Side-chain requirements for a nanobody against an FCD domain

A surface that mixes hydrocarbon with charge poses a particular problem: a binder must cover the nonpolar groups without depriving their polar neighbours of partners. The target here, an FCD domain-containing protein from Stappiaceae, presents such a surface, a largely helical site where isoleucine and valine lie among glutamate, glutamine and arginine.

Target sequence: MAGHVLAGLSDEERHALYLRLIQRLLPGLHGELEHRPLNGELLIRHQVLLQRAHDAERRRGIAGHWTFDANRLIGLAQAVEIAGKLASRL

Starting nanobody (VHH) sequence: EVQLVESGGGQVETGGSLRLSCQASGSILSLSAVAWFRQRPGKEREFVATINIGNGSTTYGSSVKGRFTISRDNAKSTVYLQMNSLKPEDTAVYYCYALSDRGSSWGQGTQVTVSS

Computed backbone of the complex, before any changes:
Amino acid sequence: MAGHVLAGLSDEERHALYLRLIQRLLPGLHGELEHRPLNGELLIRHQVLLQRAHDAERRRGIAGHWTFDANRLIGLAQAVEIAGKLASRL
Amino acid sequence: EVQLVESGGGQVETGGSLRLSCQASGSILSLSAVAWFRQRPGKEREFVATINIGNGSTTYGSSVKGRFTISRDNAKSTVYLQMNSLKPEDTAVYYCYALSDRGSSWGQGTQVTVSS
């Protein structure tokens, strides 16, 4: 789903999408960027936290949990993928 | 507080290979991620590779992708960087970096020199 769309984006467009995704999905990570630019150290922290959030949401979906949000799961998967692509430019 | 010790650096000719080791104090299973950074002469420290300890996934900087491989040996509490097809521009001090829920730690670095 997301891979084809992401392949058509410039690096600047990927970065902007990343910021929008983390602002919605994990606002604490967006808040970190208010005080420092995204660098390799911060990217590693972001990848860890995004992957954990993704895995937790996936488990909620498998279990049929009433709080499961399919749009959130898709967004977290996109954010994990973009974080990996942003590492190539660091 | 995790302590990290790098080893395996040295001098090698263009096209050669080296394997760096990063040994952590205690189990790496308590960490969230381990990574390698490098600082080339006159440049800022830059990201090289990382491994997520929880799921084993890896991420590489574009300049090393396809040539370098990060891996781990949980029993030895060690993370490796296999560096193949080395180039003069890979000359740098290589640093191990670990992230946990309690913070982050850096090693002291190991020199890699790639000669023409």

All structures and binding effects described here are computed, and none is an experimental measurement. Numbering is sequential along each chain and follows no antibody scheme. Each mutant is made from, and compared with, the best design so far, called the template. Mutations are always in the binder.

(1) The first mutant has leucine in place of Asp101, a CDR3 residue that forms a salt bridge with target Arg52. The bottom line is poorer predicted binding, and the template stays. Leucine only grazes the arginine, and the loss of charge pairing is the likely cost.

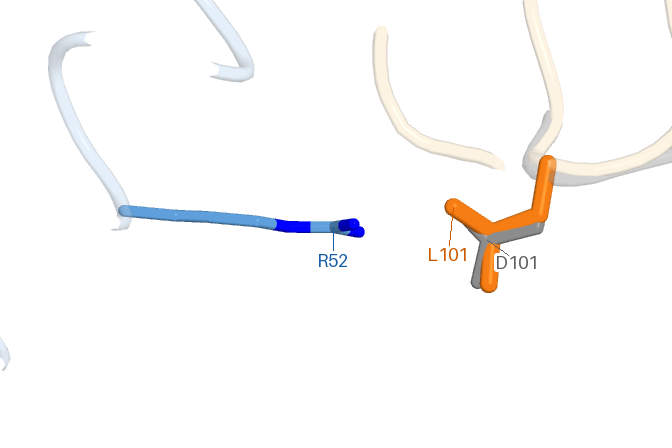
Leucine in place of Asp101 beside target Arg52, with the old side chain gray, the new one orange and target residues blue, as in all close-ups. In every panel, a dashed line is a polar contact in that particular model; the description keeps to bonds found in a majority of the models.

(2) Aspartate is put in place of Thr59, which hydrogen-bonds from CDR2 to target Gln47. The computed outcome is a large loss of binding, so threonine is kept. No reliable bound arrangement emerges. Aspartate can accept hydrogen bonds, but its charge and different shape may fit poorly here.

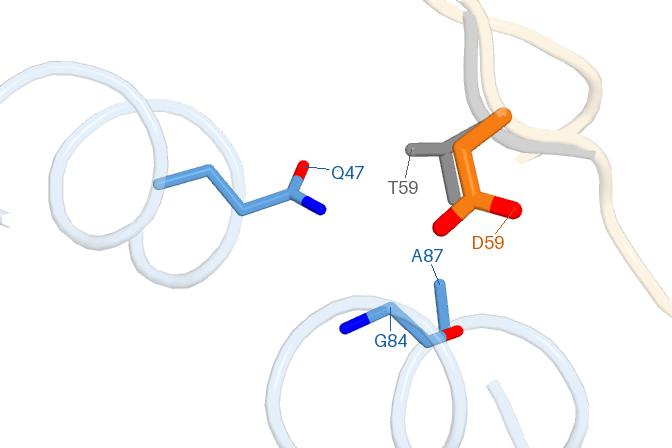
Aspartate in place of Thr59, overlaid on the template's pose, with target Gln47, Gly84 and Ala87.

(3) Phenylalanine in place of Leu99 alters a CDR3 residue that rests against target Ile44 and Arg45. Following this mutation, the modelled complex is much less stable, and the template is retained. The binder cannot be placed with confidence, so contacts offer no explanation; the larger ring may be hard to accommodate in this particular sequence.

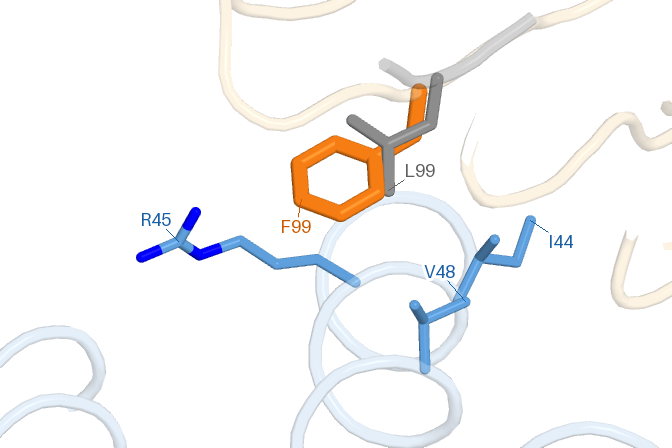
Phenylalanine in place of Leu99, with target Ile44, Arg45 and Val48.

(4) Histidine in place of Asp101 again changes the partner of target Arg52. It makes for a worse predicted binder and is not adopted. Histidine keeps no lasting contact with the target. Since neither a nonpolar nor a polar substitute serves, the negative charge appears to matter.

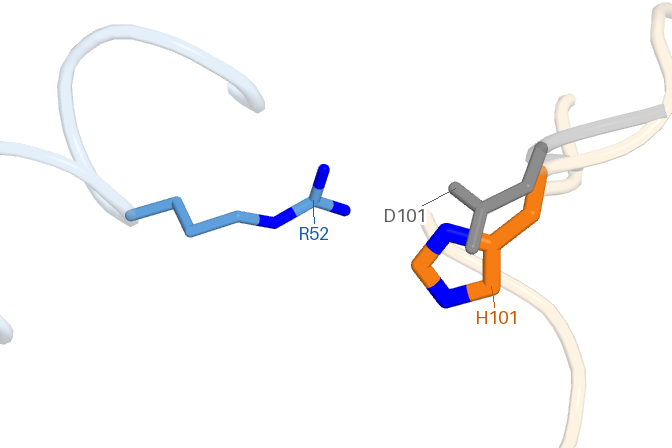
Histidine in place of Asp101, with target Arg52.

(5) Serine in place of Thr59 removes a methyl group from the residue bonded to target Gln47. With serine present, the binder's hold is expected to loosen greatly, and the template stands. The bound geometry becomes uncertain although the hydroxyl survives, suggesting that threonine's branched shape supplies packing or orients the hydrogen bond.

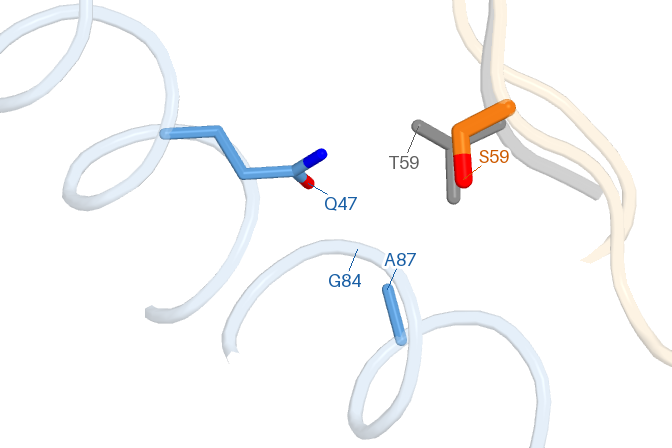
Serine in place of Thr59, with target Gln47, Gly84 and Ala87.

(6) This mutant combines lysine in place of Asn52, glutamate in place of Thr59 and arginine in place of Tyr97. In CDR2, Asn52 brushes target Val48 and Gln51, and Thr59 bonds to target Gln47; in CDR3, Tyr97 lies against target Glu41 and Ile44. The mutant's predicted binding falls far below the template's, and it is discarded. No dependable pose is found. The new charges may be costly to bury, but their effects cannot be separated.

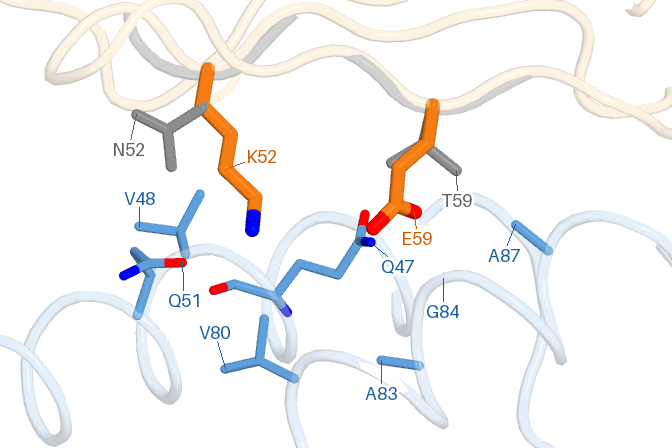
Glutamate in place of Thr59 and lysine in place of Asn52, overlaid on the template's pose, with target residues including Gln47, Val48 and Gln51.

(7) Lysine alone is put in place of Tyr97, the ring covering target Glu41 and Ile44. The bottom line is much poorer predicted binding, and tyrosine remains. The model settles on no convincing complex. Lysine could in principle pair with the glutamate, but probably cannot replace a broad ring over the isoleucine.

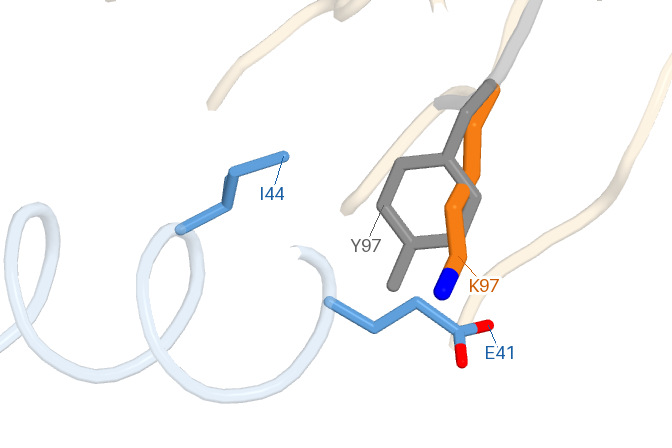
Lysine in place of Tyr97, overlaid on the template's pose, with target Glu41 and Ile44.

(8) The next mutant has leucine in place of Asn52, phenylalanine in place of Leu99 and lysine in place of Ser104. Asn52 skims target Val48 and Gln51, Leu99 meets target Ile44 and Arg45, and Ser104, in CDR3, has no persistent contact. The outcome is a predicted gain in binding, and all three mutations enter the template. Leu52 packs against target Gln47 and Gln51, Phe99 against target Arg45 and Val48, and Lys104 forms a salt bridge with target Glu41. Wider packing and a new charge pair plausibly cooperate, though no single mutation can be credited. Phe99 was damaging alone, so its effect seems to depend on its companions.

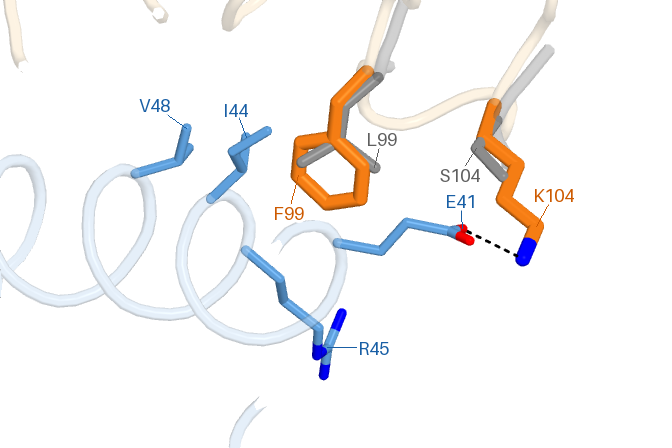
Phenylalanine in place of Leu99 and lysine in place of Ser104, with target Glu41, Ile44, Arg45 and Val48.

(9) Leucine in place of Thr50 changes a CDR2 residue in contact with target Ile44. The resulting complex is computed to be far less stable, and the mutation is dropped. Leucine still reaches the isoleucine, but binder Leu52 loses its packing with target Gln47. The substitution may disturb the seating of CDR2.

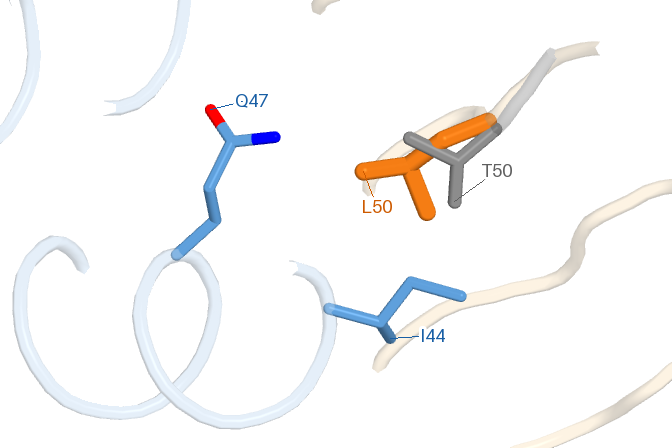
Leucine in place of Thr50, with target Ile44 and Gln47.

(10) Serine is put in place of Gly54, a CDR2 residue without a regular target contact. This makes for a better predicted binder, which becomes the template. Serine approaches target Gln51 only marginally, too little to explain the gain. It may instead restrain a loop that glycine leaves flexible.

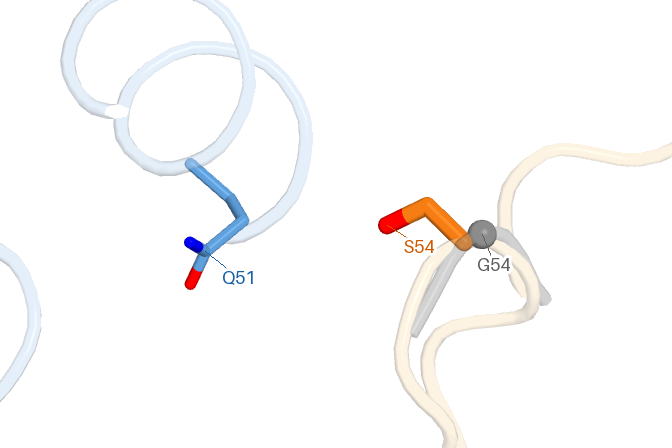
Serine in place of Gly54, with target Gln51.

(11) CDR2 now receives valine in place of Thr50, serine in place of Leu52 and histidine in place of Asn55. The original residues respectively touch target Ile44, cover target Gln47 and Gln51, and hydrogen-bond to target Gln51. With these mutations, the modelled hold loosens greatly, and none is kept. Val50 retains its contact and His55 both bonds to and packs against the glutamine, but Ser52 merely grazes target Val48. Elsewhere, binder Ala33 and Ser62 gain contacts while Ser32, Phe37 and Phe47 lose some. The interface seems to shift, with no one mutation identifiable as the cause.

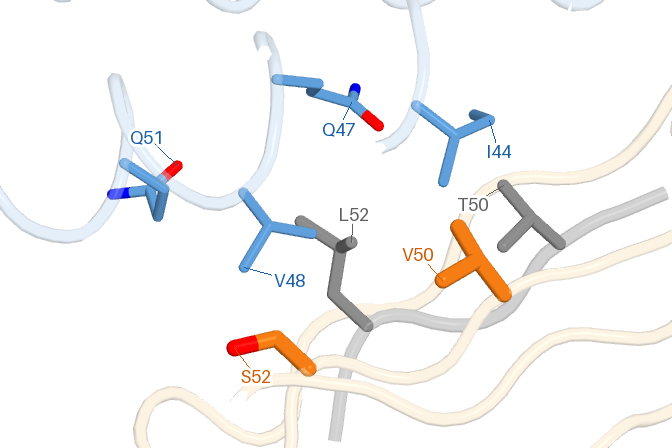
Valine in place of Thr50 and serine in place of Leu52, with target Ile44, Gln47, Val48 and Gln51.

(12) Methionine in place of Tyr97 substitutes a flexible chain for the ring on target Glu41 and Ile44. This mutant greatly underperforms the template in predicted binding and is set aside. Methionine scarcely reaches the isoleucine, while binder Ser62 and Phe99 lose packing with target Ser88 and Val48, respectively. Hydrophobicity alone appears insufficient here.

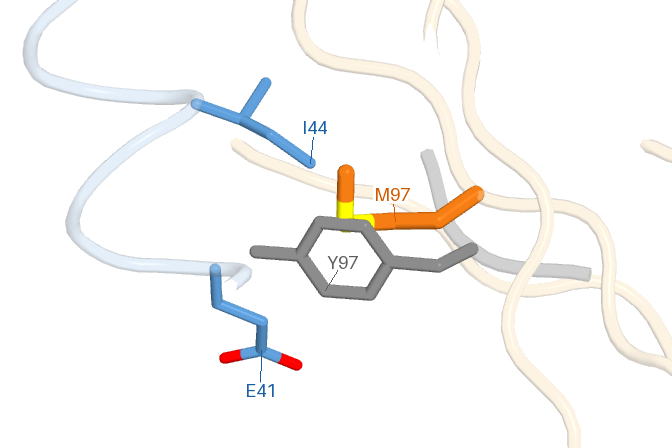
Methionine in place of Tyr97, with target Glu41 and Ile44.

(13) This mutant carries alanine in place of Ser32, tyrosine in place of Ser54 and phenylalanine in place of Tyr97. Ser32, in CDR1, touches target Val48 and hydrogen-bonds to target Arg52; Ser54 skims target Gln51; Tyr97 covers target Glu41 and Ile44. The bottom line is much poorer computed binding, leaving the template unchanged. Ala32 keeps the valine contact but loses the hydrogen bond, Tyr54 only brushes target Asp55, and Phe97 packs as tyrosine did. Binder Trp106 gains a hydrogen bond to target Glu41, while binder Phe47 leaves target Gly40. Either lost hydroxyl at 32 or 97 could matter, as could the change at 54.

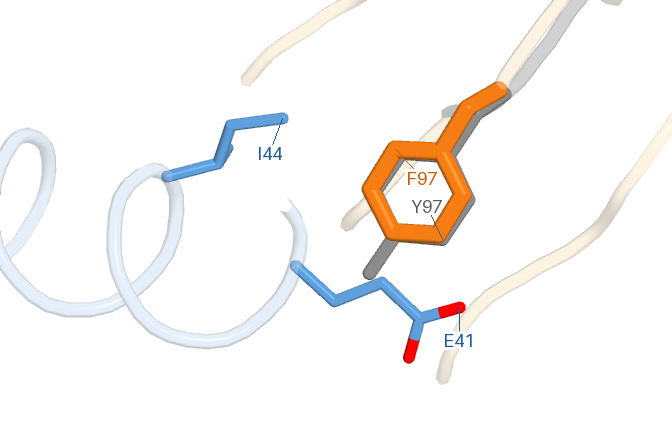
Phenylalanine in place of Tyr97, with target Glu41 and Ile44.

(14) Alanine in place of Leu29 shortens a CDR1 side chain that has no sustained contact with the target. The outcome is no real change in predicted binding, and the template keeps leucine. Alanine also stays clear, consistent with a position outside the interface.

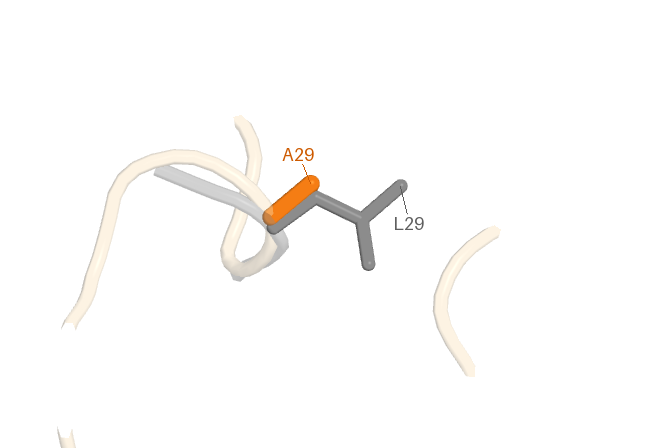
Alanine in place of Leu29, with no target residue near enough to draw.

(15) Arginine in place of Leu52 is combined with leucine in place of Phe99 and serine in place of Lys104. In the template, Leu52 covers target Gln47 and Gln51, Phe99 spans target Ile44, Arg45 and Val48, and Lys104 pairs with target Glu41. Following these mutations, the modelled complex is less stable, and they are not carried forward. The new arginine bonds to and packs against target Gln47, but contacts with target Gln51, Val48 and Glu41 disappear from the mutated positions, and binder Thr59 leaves target Gly84. These losses together probably outweigh the new hydrogen bond.

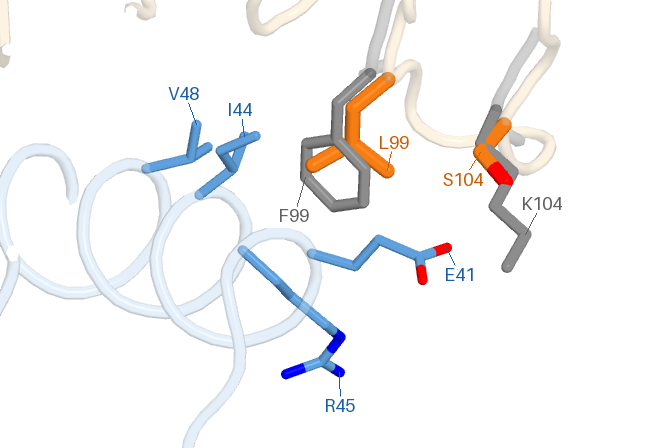
Leucine in place of Phe99 and serine in place of Lys104, with target Glu41, Ile44, Arg45 and Val48.

(16) Aspartate is put in place of Ser32, which touches target Val48 and hydrogen-bonds to target Arg52. It makes for an essentially unchanged binder in the predictions, so serine stays. Aspartate preserves the valine contact and forms a salt bridge with the arginine. A further acid may add little where binder Asp101 already supplies one.

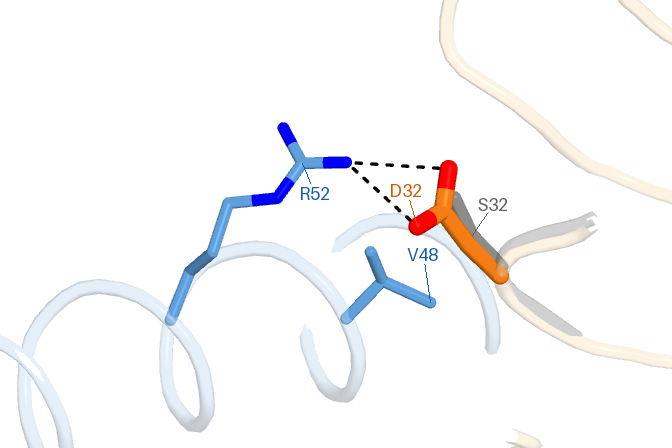
Aspartate in place of Ser32, with target Val48 and Arg52.

The best design is mutant 10, which differs from the start by Leu52, Ser54, Phe99 and Lys104. Its predicted binding is far better, and its interface is modelled with confidence.

Final sequence: EVQLVESGGGQVETGGSLRLSCQASGSILSLSAVAWFRQRPGKEREFVATILISNGSTTYGSSVKGRFTISRDNAKSTVYLQMNSLKPEDTAVYYCYAFSDRGKSWGQGTQVTVSS

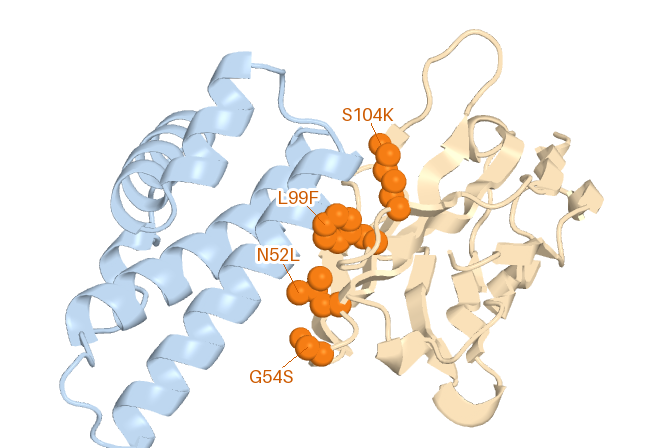
The final complex, with the target pale blue, the binder pale orange and side chains that differ from the start as orange spheres.

The predictions favor a binder that surrounds target Ile44 with close packing and meets the flanking charges with opposite ones. Binder Thr50, Tyr97 and Phe99 cover this isoleucine together with framework Phe37 and Phe47; the framework contacts, which also include Ser62 on target Ser88 and Trp106 on target Glu41, were not tested by mutation. Target Arg52 calls for an acid at binder position 101 and accepts serine or aspartate at 32. Along the target's glutamines, the favored binder residues are Thr59, bonded to Gln47, and Asn55, bonded to Gln51, with serine preferred to glycine at 54. Binder Leu52, Phe99 and Lys104 are favored as a set, adding packing and a salt bridge to target Glu41.

The changes to avoid, on these predictions, are removing the charge at 101, exchanging Thr59 for an acid or even serine, putting leucine at 50, replacing Tyr97 with a flexible chain, and introducing Phe99 on its own.